Side chains at an antibody interface with CusF

The surface covered by this antibody Fv lay mostly across strands and loops of CusF, a Cu(I)/Ag(I) efflux system protein from Pseudomonadaceae. It mixed methionines and other nonpolar side chains with threonines and positively charged residues. All structures and outcomes here were predicted by computation, with no affinity measurements behind them.

Target sequence: MNLAHFALATVLLLPTAQAAETATTPAVNQQPTVQTASVTGTVQKLMPEKNRIVIAHGPVPALGWPAMTMGFKATPAQIASLAPGDRIAFEFRSTGMRSTILRIEKR

Starting design: VH: EVQLVQSGAEVKKPGSSVKVSCKASGGTLDDSVVSWVRQAPGQGLEWMGAIDTLINTANYAQKFQGRVTITADESTSTAYMELSSLRSEDTAVYYCARLSLEDDGVYYWGQGTLVTVSS VL: NFMLTQPHSVSESPGKTVTISCTRSSGSIFSNYVQWYQQRPGSAPTTVIYEDTKRPSGVPDRFSGSIDSSSNSASLTISGLKTEDEADYYCQSLLVRTLGLIFGGGTKLTVL

Modelled complex:
């Protein structure tokens, strides 16, 4: 009741369906769920034997992600250039289950 | 690693706890996502929680928060799910499922463990 | 969080084509990959579709997955239906933040 929030949202139900309809107009099967995004963060842990970097990253609005700590797949060369505590900017690809670093730079 | 072997069926009294094991055959759990899913008789699949062993973090479905504990022992390549304060509606087959290392989104499932809660 | 809704049951004759729907309640179906599982009685589920449209090795190409933004749904299509396809089918999406698996309610496929 008192949760008849601003997003009163009967309209939002329709926009969800309408937006989906609009998005499919020309290229229905050309909108993959794999997404790329860029973010900054701090290296928490390096796991070269597992090809992983644990990063405490800032928010990723493009994917609806809050700031959080996650493991990212990375190459040995990417890992070798880093140390725990390094501040980084990076681009990654995500399938939702796993995320892979595409580019990474120390700040 | 496509083989997960779970512990055997259990019969439990209401109010007790059960701990189901899930052993990864021929591999390790040192970079693994292991989910636990149950299925009551004649019902659908219900996610209970998962552990990400890379960051040693477990997350639980809200329904089970406070009653479920999911852990992994990397030295024995075994994941565990413990459910406490058992009730008759907890009677179900309990599955572990490990995310494939090669095909994201593909899970390999254990054989299931029947837990029966009765007086 | 969102829900995935499936029909309770579908039936079709051998050799025909069946489509099982999976409708997402809030947010876009494109936001998260959809998987499909087949479960025969007494057995663990097995993946037949992952990442919306992909088949694991060993799954016949008569199984296909699709996503439709206009209906905000995913679909599993089984062509050339065989009696061995009679099973329960579940769709599933992932909540990335918690690694949570959101399952549909399941669809019992009967092959008459």
């Amino acid at each position: 009741m008192n949760l008849a929030h601003f997003a009163l949202a009967t309209v939002l139900l329709l926009p969800t369906a309408q937006a989906a309809e609009t998005a499919t107009t020309p290229a229905v099967n050309q909108q993959p769920t794999v997404q790329t995004a860029s973010v900054t963060g701090t290296v928490q842990k390096l796991m070269p034997e597992k090809n992983r970097i644990v990063i405490a990253h800032g928010p990723v609005p493009a994917l609806g992600w809050p700031a959080m700590t996650m493991g990212f797949k990375a190459t040995p060369a990417q890992i070798a250039s880093l140390a725990p505590g390094d501040r980084i900017a990076f681009e990654f690809r995500s399938t939702g289950m796993r995320s892979t670093i595409l580019r990474i730079e120390k700040r | 690693e496509v083989q997960l072997v779970q512990s055997g069926a259990e019969v439990k009294k209401p109010g007790s706890s059960v701990k189901v094991s899930c052993k990864a055959s021929g591999g390790t759990l040192d970079d693994s996502v292991v989910s636990w899913v149950r299925q009551a008789p004649g019902q659908g699949l219900e996610w209970m929680g998962a552990i990400d062993t890379l960051i040693n973090t477990a997350n639980y479905a809200q329904k089970f928060q406070g009653r479920v504990t999911i852990t992994a022992d990397e030295s024995t390549s075994t994941a565990y799910m413990e459910l406490s304060s058992l009730r008759s509606e907890d009677t179900a087959v309990y599955y572990c499922a490990r995310l494939s290392l090669e095909d994201d989104g593909v899970y390999y499932w254990g054989q299931g463990t029947l837990v029966t809660v009765s007086s | 969080n969102f829900m995935l809704t499936q029909p309770h049951s579908v039936s079709e004759s051998p050799g025909k084509t069946v489509t099982i729907s999976c409708t997402r309640s809030s947010g876009s179906i494109f936001s998260n990959y959809v998987q499909w599982y087949q479960q025969r009685p007494g057995s663990a589920p097995t993946t037949v579709i992952y990442e919306d449209t992909k088949r694991p090795s060993g799954v016949p190409d008569r199984f296909s997955g699709s996503i439709d933004s206009s209906s905000n749904s995913a679909s599993l299509t089984i062509s050339g239906l065989k009696t061995e396809d009679e099973a329960d089918y579940y769709c599933q999406s992932l909540l990335v933040r918690t690694l949570g698996l959101i399952f549909g309610g399941g669809t019992k496929l009967t092959v008459l």

HC and LC mark the binder's heavy and light chains, and numbering runs sequentially along each chain.

Trial 1 made HC p.Asp104Trp in CDR-H3, where the aspartate had hydrogen-bonded to target Thr95 and formed a salt bridge with target Arg98. Predicted affinity fell, and the starting design was retained. The variant could not be placed reliably on the target. Trading a complementary charge for a bulky ring probably suited this polar spot poorly.

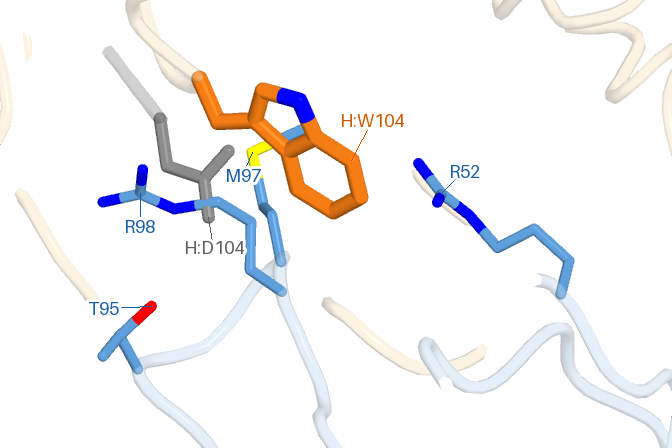
HC p.Asp104Trp, with the old side chain gray, the new one orange, and target Arg52, Thr95, Met97 and Arg98 blue. Only one of the repeated predictions is pictured each time, with dashes for its possible hydrogen bonds; only those that persist from model to model count as bonds in the text.

Trial 2 introduced LC p.Tyr33Val in CDR-L1, replacing a ring that rested against target Thr33 and Thr95. The modelled interface improved, making this the best design so far. Valine kept only the Thr95 contact, and in a shifted pose LC Glu51 gained a salt bridge to target Arg98, while HC Asp104 stopped packing against that arginine. The smaller side chain may have allowed this rearrangement.

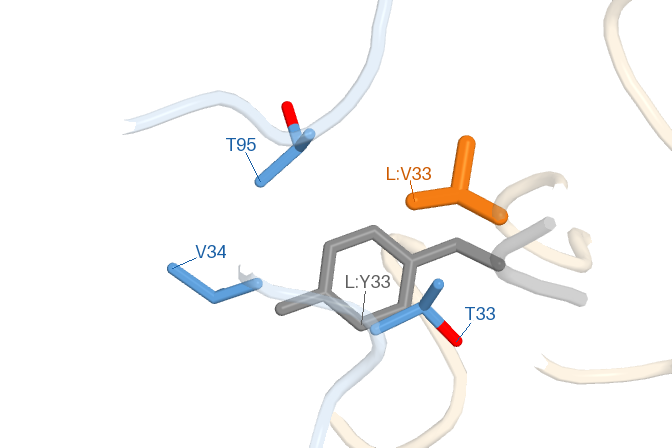
LC p.Tyr33Val beside target Thr33, Val34 and Thr95.

Trial 3 tested LC p.Asp52Asn in CDR-L2, at a residue touching target Pro32. Predicted affinity was essentially unchanged, and the substitution was not kept. Asparagine lay against target Thr33 instead, suggesting that the negative charge mattered little here.

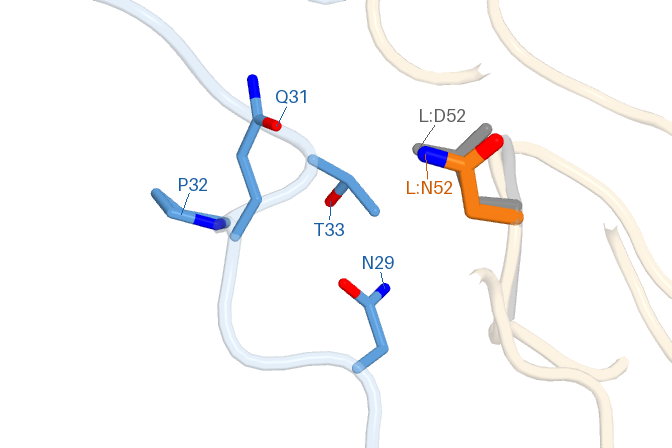
LC p.Asp52Asn near target Pro32 and Thr33.

Trial 4 combined LC p.Val33Tyr with LC p.Leu94Met in CDR-L3. The valine had contacted target Thr95 and the leucine target Met97. The modelled interface deteriorated, so neither was kept. Both replacements held the same partners, although the pose moved and LC Phe30 reached target Gln31. Given trial 2, the restored tyrosine was a plausible cause, but the methionine's effect was not isolated.

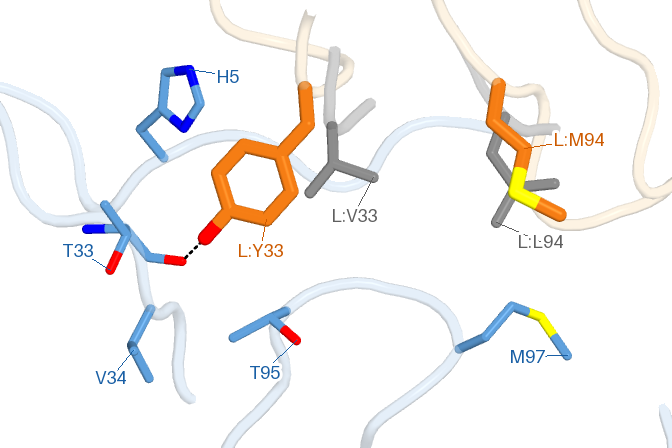
LC p.Val33Tyr and LC p.Leu94Met with target Thr33, Thr95 and Met97.

In trial 5, LC p.Gly100Ala altered a CDR-L3 residue with no lasting target contact. Predicted affinity rose, and alanine was carried forward. It too made no lasting contact, but LC Glu51 gained a hydrogen bond to target Thr95. Alanine restricts the backbone more than glycine does, so it may have helped by steadying the loop.

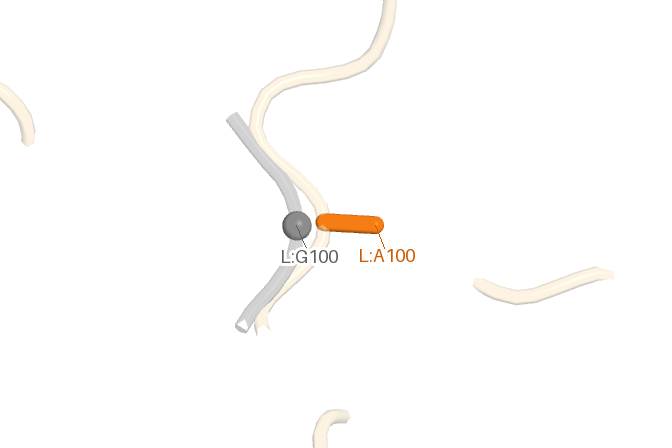
LC p.Gly100Ala, with no target residue close enough to be drawn.

Trial 6 paired HC p.Ile55Lys in CDR-H2 with HC p.Asp104Glu. The isoleucine had leaned on target Val54, while the aspartate by now only grazed target Arg98. Predicted affinity fell steeply, and the pair was dropped. No dependable pose emerged. A charge beside nonpolar Val54 could have been costly, though the longer acid might also have contributed.

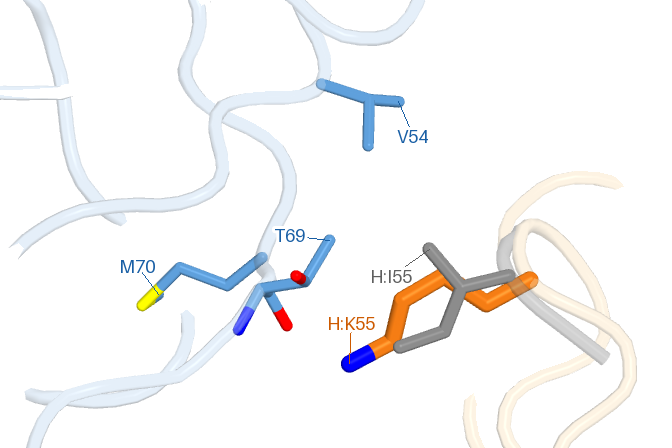
HC p.Ile55Lys overlaid on the earlier pose, with target Val54, Thr69 and Met70.

Trial 7 made HC p.Leu54Glu in CDR-H2 and LC p.Leu99Asn in CDR-L3. The first leucine had covered target Met47 and Val54, the second target Met97. The modelled interface deteriorated sharply, and both leucines stayed. The variant's position on the target was uncertain. Each substitution put a polar group where nonpolar surfaces had met, probably sacrificing hydrophobic burial.

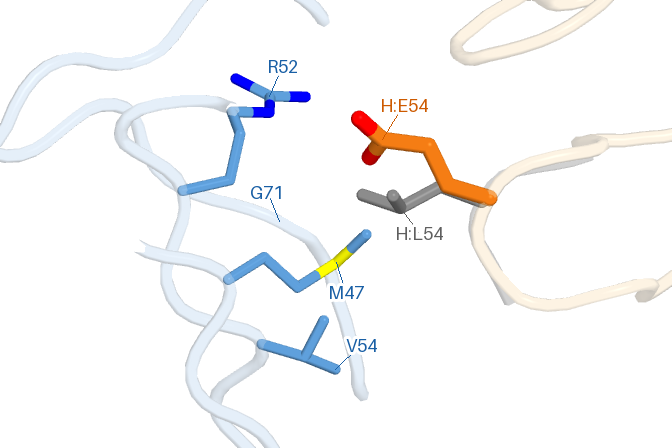
HC p.Leu54Glu overlaid on the earlier pose, with target Met47, Arg52 and Val54.

Trial 8 tested HC p.Asp30His in CDR-H1, where aspartate formed a salt bridge with target Lys50. Predicted affinity fell, leaving the best design so far in place. Histidine merely packed against the lysine. HC Leu54 exchanged target Val54 for Arg52, and the HC Leu101 backbone hydrogen-bonded to that arginine. These gains apparently did not repay the lost charge pair.

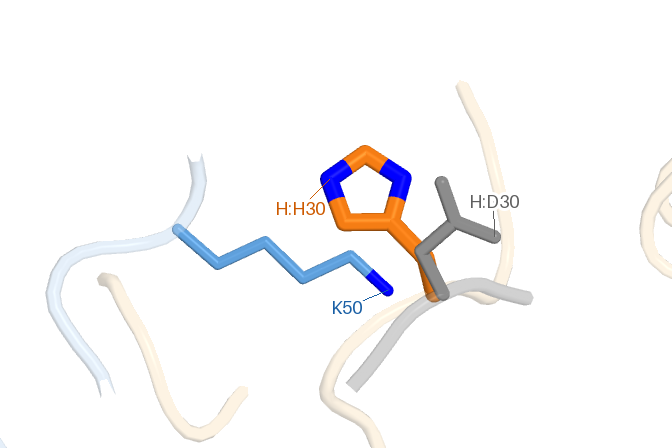
HC p.Asp30His beside target Lys50.

Trial 9 changed two CDR-H1 residues through HC p.Asp30Ile and HC p.Val33Glu. The aspartate had paired with target Lys50, and the valine had brushed target Met97. A large fall in predicted affinity ruled the pair out. The model gave no trustworthy pose. Losing the salt bridge probably hurt, as in trial 8, and an acid near methionine may have added to the cost.

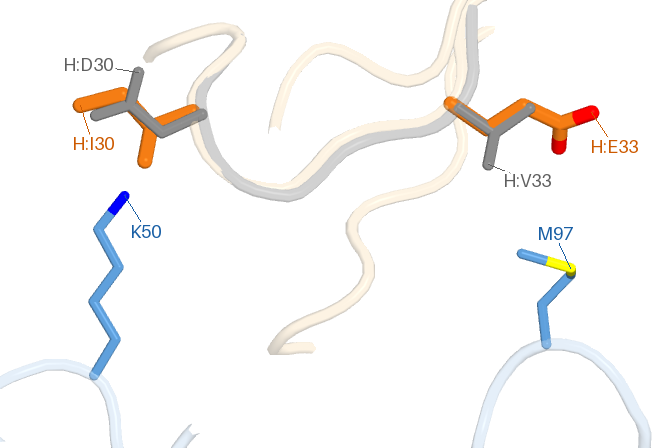
HC p.Asp30Ile and HC p.Val33Glu overlaid on the earlier pose, with target Lys50 and Met97.

Trial 10 put HC p.Leu101Phe and HC p.Glu102Tyr into CDR-H3. The leucine had sat against target Met97, and the glutamate had marginal contact with target Lys50. The modelled interface neither improved nor deteriorated appreciably, and the pair was set aside. Phenylalanine reached target Arg52, Met97 and Arg98, while tyrosine lay against Lys50. Broader contact alone evidently brought no advantage.

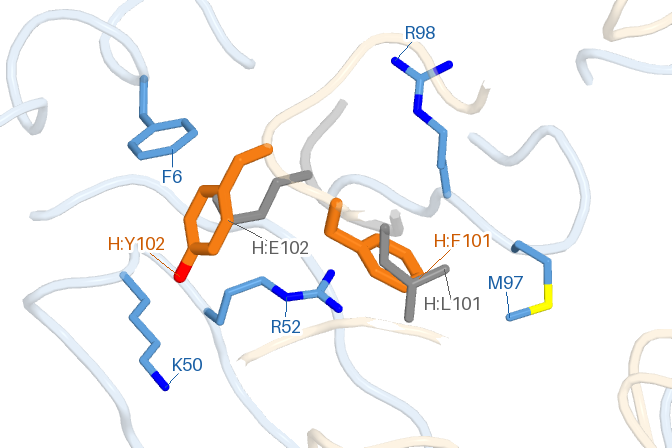
HC p.Leu101Phe and HC p.Glu102Tyr with target Lys50, Arg52, Met97 and Arg98.

Trial 11 joined HC p.Ile55Ser to LC p.Asp52Thr. The isoleucine had touched target Val54, and the aspartate at this stage hydrogen-bonded to the backbone and side chain of target Thr33. The modelled interface deteriorated, and neither was kept. In a shifted pose, serine had no consistent partner and threonine scarcely reached Thr33. Lost nonpolar packing, lost hydrogen bonds or both could have been responsible.

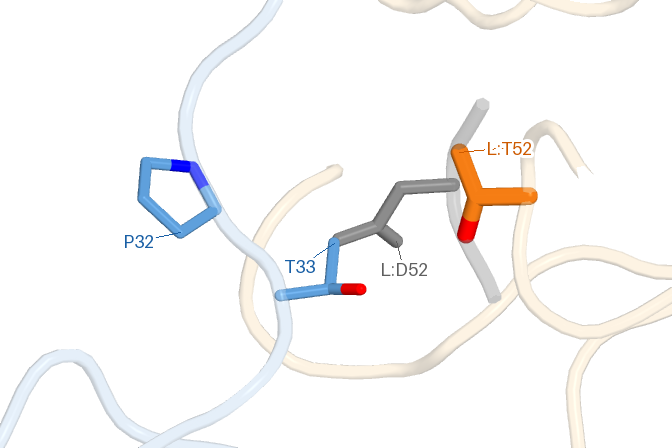
LC p.Asp52Thr beside target Pro32 and Thr33.

Trial 12 made HC p.Val33Tyr and LC p.Leu99Ile around target Met97, which the valine had skimmed and the leucine had packed against. Predicted affinity fell, so both were discarded. Tyrosine contacted Met97 and hydrogen-bonded to its backbone, and further contacts appeared elsewhere. However, isoleucine lost steady contact with the target, and LC Glu51 lost its hydrogen bond to target Thr95. Those losses may have outweighed the gains.

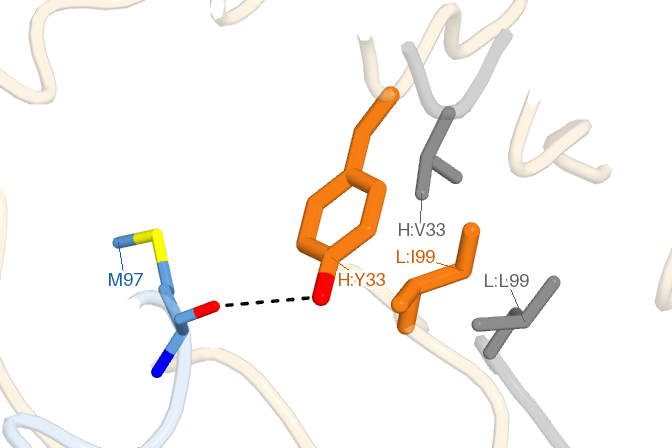
HC p.Val33Tyr and LC p.Leu99Ile around target Met97.

Trial 13 brought HC p.Ser100Asp and HC p.Leu101Ile into CDR-H3. The serine had lacked a regular partner, while the leucine had touched target Met97. Predicted affinity held about level, and the best design so far stood. Aspartate found no partner either. Isoleucine instead packed against target Arg98 and made a backbone hydrogen bond to it, perhaps an even exchange.

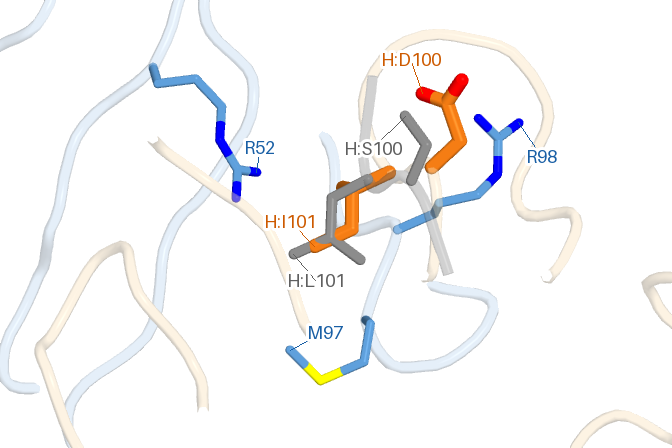
HC p.Ser100Asp and HC p.Leu101Ile with target Arg52, Met97 and Arg98.

Trial 14 combined LC p.Phe30Thr in CDR-L1 with LC p.Leu94Asp. The phenylalanine had rested on target Thr33 and the leucine on target Met97. The modelled interface improved, and both were carried forward. Threonine lightly touched target Asn29, and aspartate still contacted Met97. As the pose shifted, HC Leu99 packed against target Arg98, the HC Ser100 backbone hydrogen-bonded to it, and HC Asp104 met target Gly96. Losses included the salt bridge from LC Glu51. The benefit may have come from reseating CDR-H3, since the substituted residues' own contacts did not explain it.

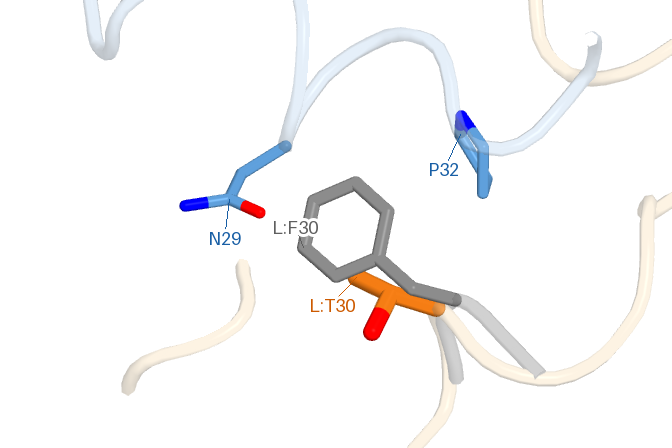
LC p.Phe30Thr near target Asn29 and Pro32, with the old binder overlaid on the new pose.

Trial 15 tested HC p.Leu99Ala in CDR-H3 with LC p.Asp94Glu. The leucine had spanned target Met97 and Arg98, and the aspartate had touched Met97. Predicted affinity fell, and the pair was dropped. Glutamate kept its contact, but alanine hardly reached Met97. The pose moved, and HC Ser100 and Asp104 lost hydrogen bonds, although HC Val33 and Leu101 gained packing. Shortening the leucine plausibly removed support for the loop, but the glutamate could not be excluded as a cause.

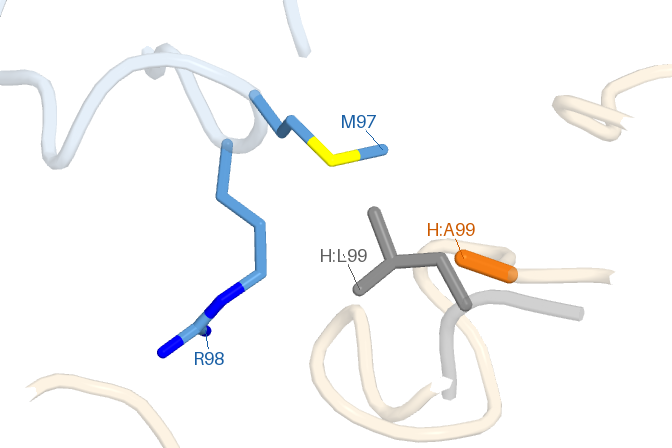
HC p.Leu99Ala beside target Met97 and Arg98.

Trial 16 made HC p.Ile55Val and LC p.Asp52Val, at residues touching target Val54 and Pro32, respectively. Predicted affinity rose, and both were kept. In a shifted pose, HC Val55 lay against target Thr69 and LC Val52 stayed on Pro32. LC Val33 gained contact with target Gly96, and LC Leu99 with target Met97. Valine may have matched the nonpolar proline ring better than aspartate, though neither substitution was tested alone.

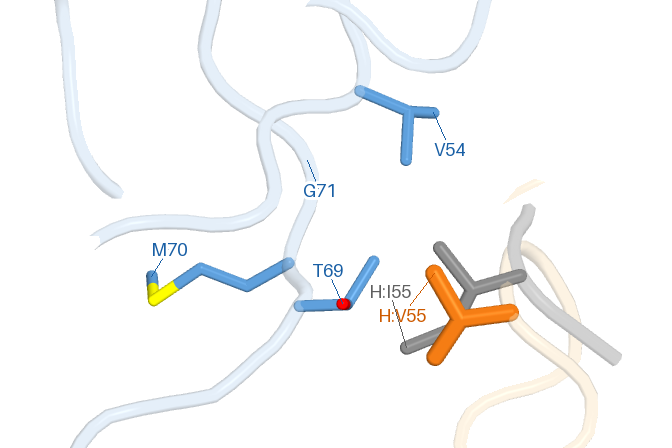
HC p.Ile55Val with target Val54, Thr69, Met70 and Gly71.

That variant was the best overall, with a confidently modelled interface and predicted affinity far above the start. It carried HC p.Ile55Val together with LC p.Phe30Thr, p.Tyr33Val, p.Asp52Val, p.Leu94Asp and p.Gly100Ala.

Final design: VH: EVQLVQSGAEVKKPGSSVKVSCKASGGTLDDSVVSWVRQAPGQGLEWMGAIDTLVNTANYAQKFQGRVTITADESTSTAYMELSSLRSEDTAVYYCARLSLEDDGVYYWGQGTLVTVSS VL: NFMLTQPHSVSESPGKTVTISCTRSSGSITSNVVQWYQQRPGSAPTTVIYEVTKRPSGVPDRFSGSIDSSSNSASLTISGLKTEDEADYYCQSDLVRTLALIFGGGTKLTVL

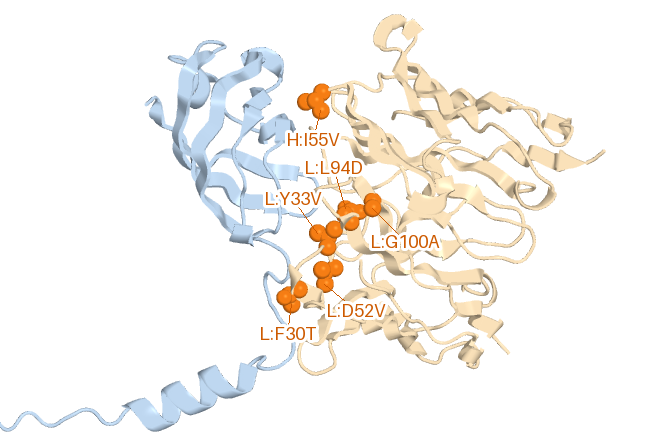
The whole final complex, with the target pale blue, the binder pale orange and side chains that differ from the start as orange spheres.

The predictions favored a largely nonpolar enclosure for target Met97, supplied by HC Leu99 and Leu101 and LC Val96 and Leu99, although LC Asp94 was accommodated beside it. They also favored aliphatic side chains in CDR-H2, with HC Leu54 on target Met47 and Val54, and HC Val55 on target Thr69. Acids met the target's positive charges: HC Asp30 paired with Lys50, HC Asp31 with Arg52, and LC Glu51 with Arg98. Compact residues suited the light chain, with LC Val33 against target Thr95 and Gly96, LC Val52 against target Pro32, and LC Ala100 away from direct contact.

The predictions argued against removing the acid at HC 30 or placing tryptophan at HC 104. With less certainty, because the substitutions came in pairs, they disfavored polar or charged residues at HC 54, HC 55 and LC 99, an acid or large ring at HC 33, and shortening HC Leu99. Extra aromatic bulk in CDR-H3 added contacts without raising predicted affinity, so matching charge and shape appeared to matter more than touching more of the target.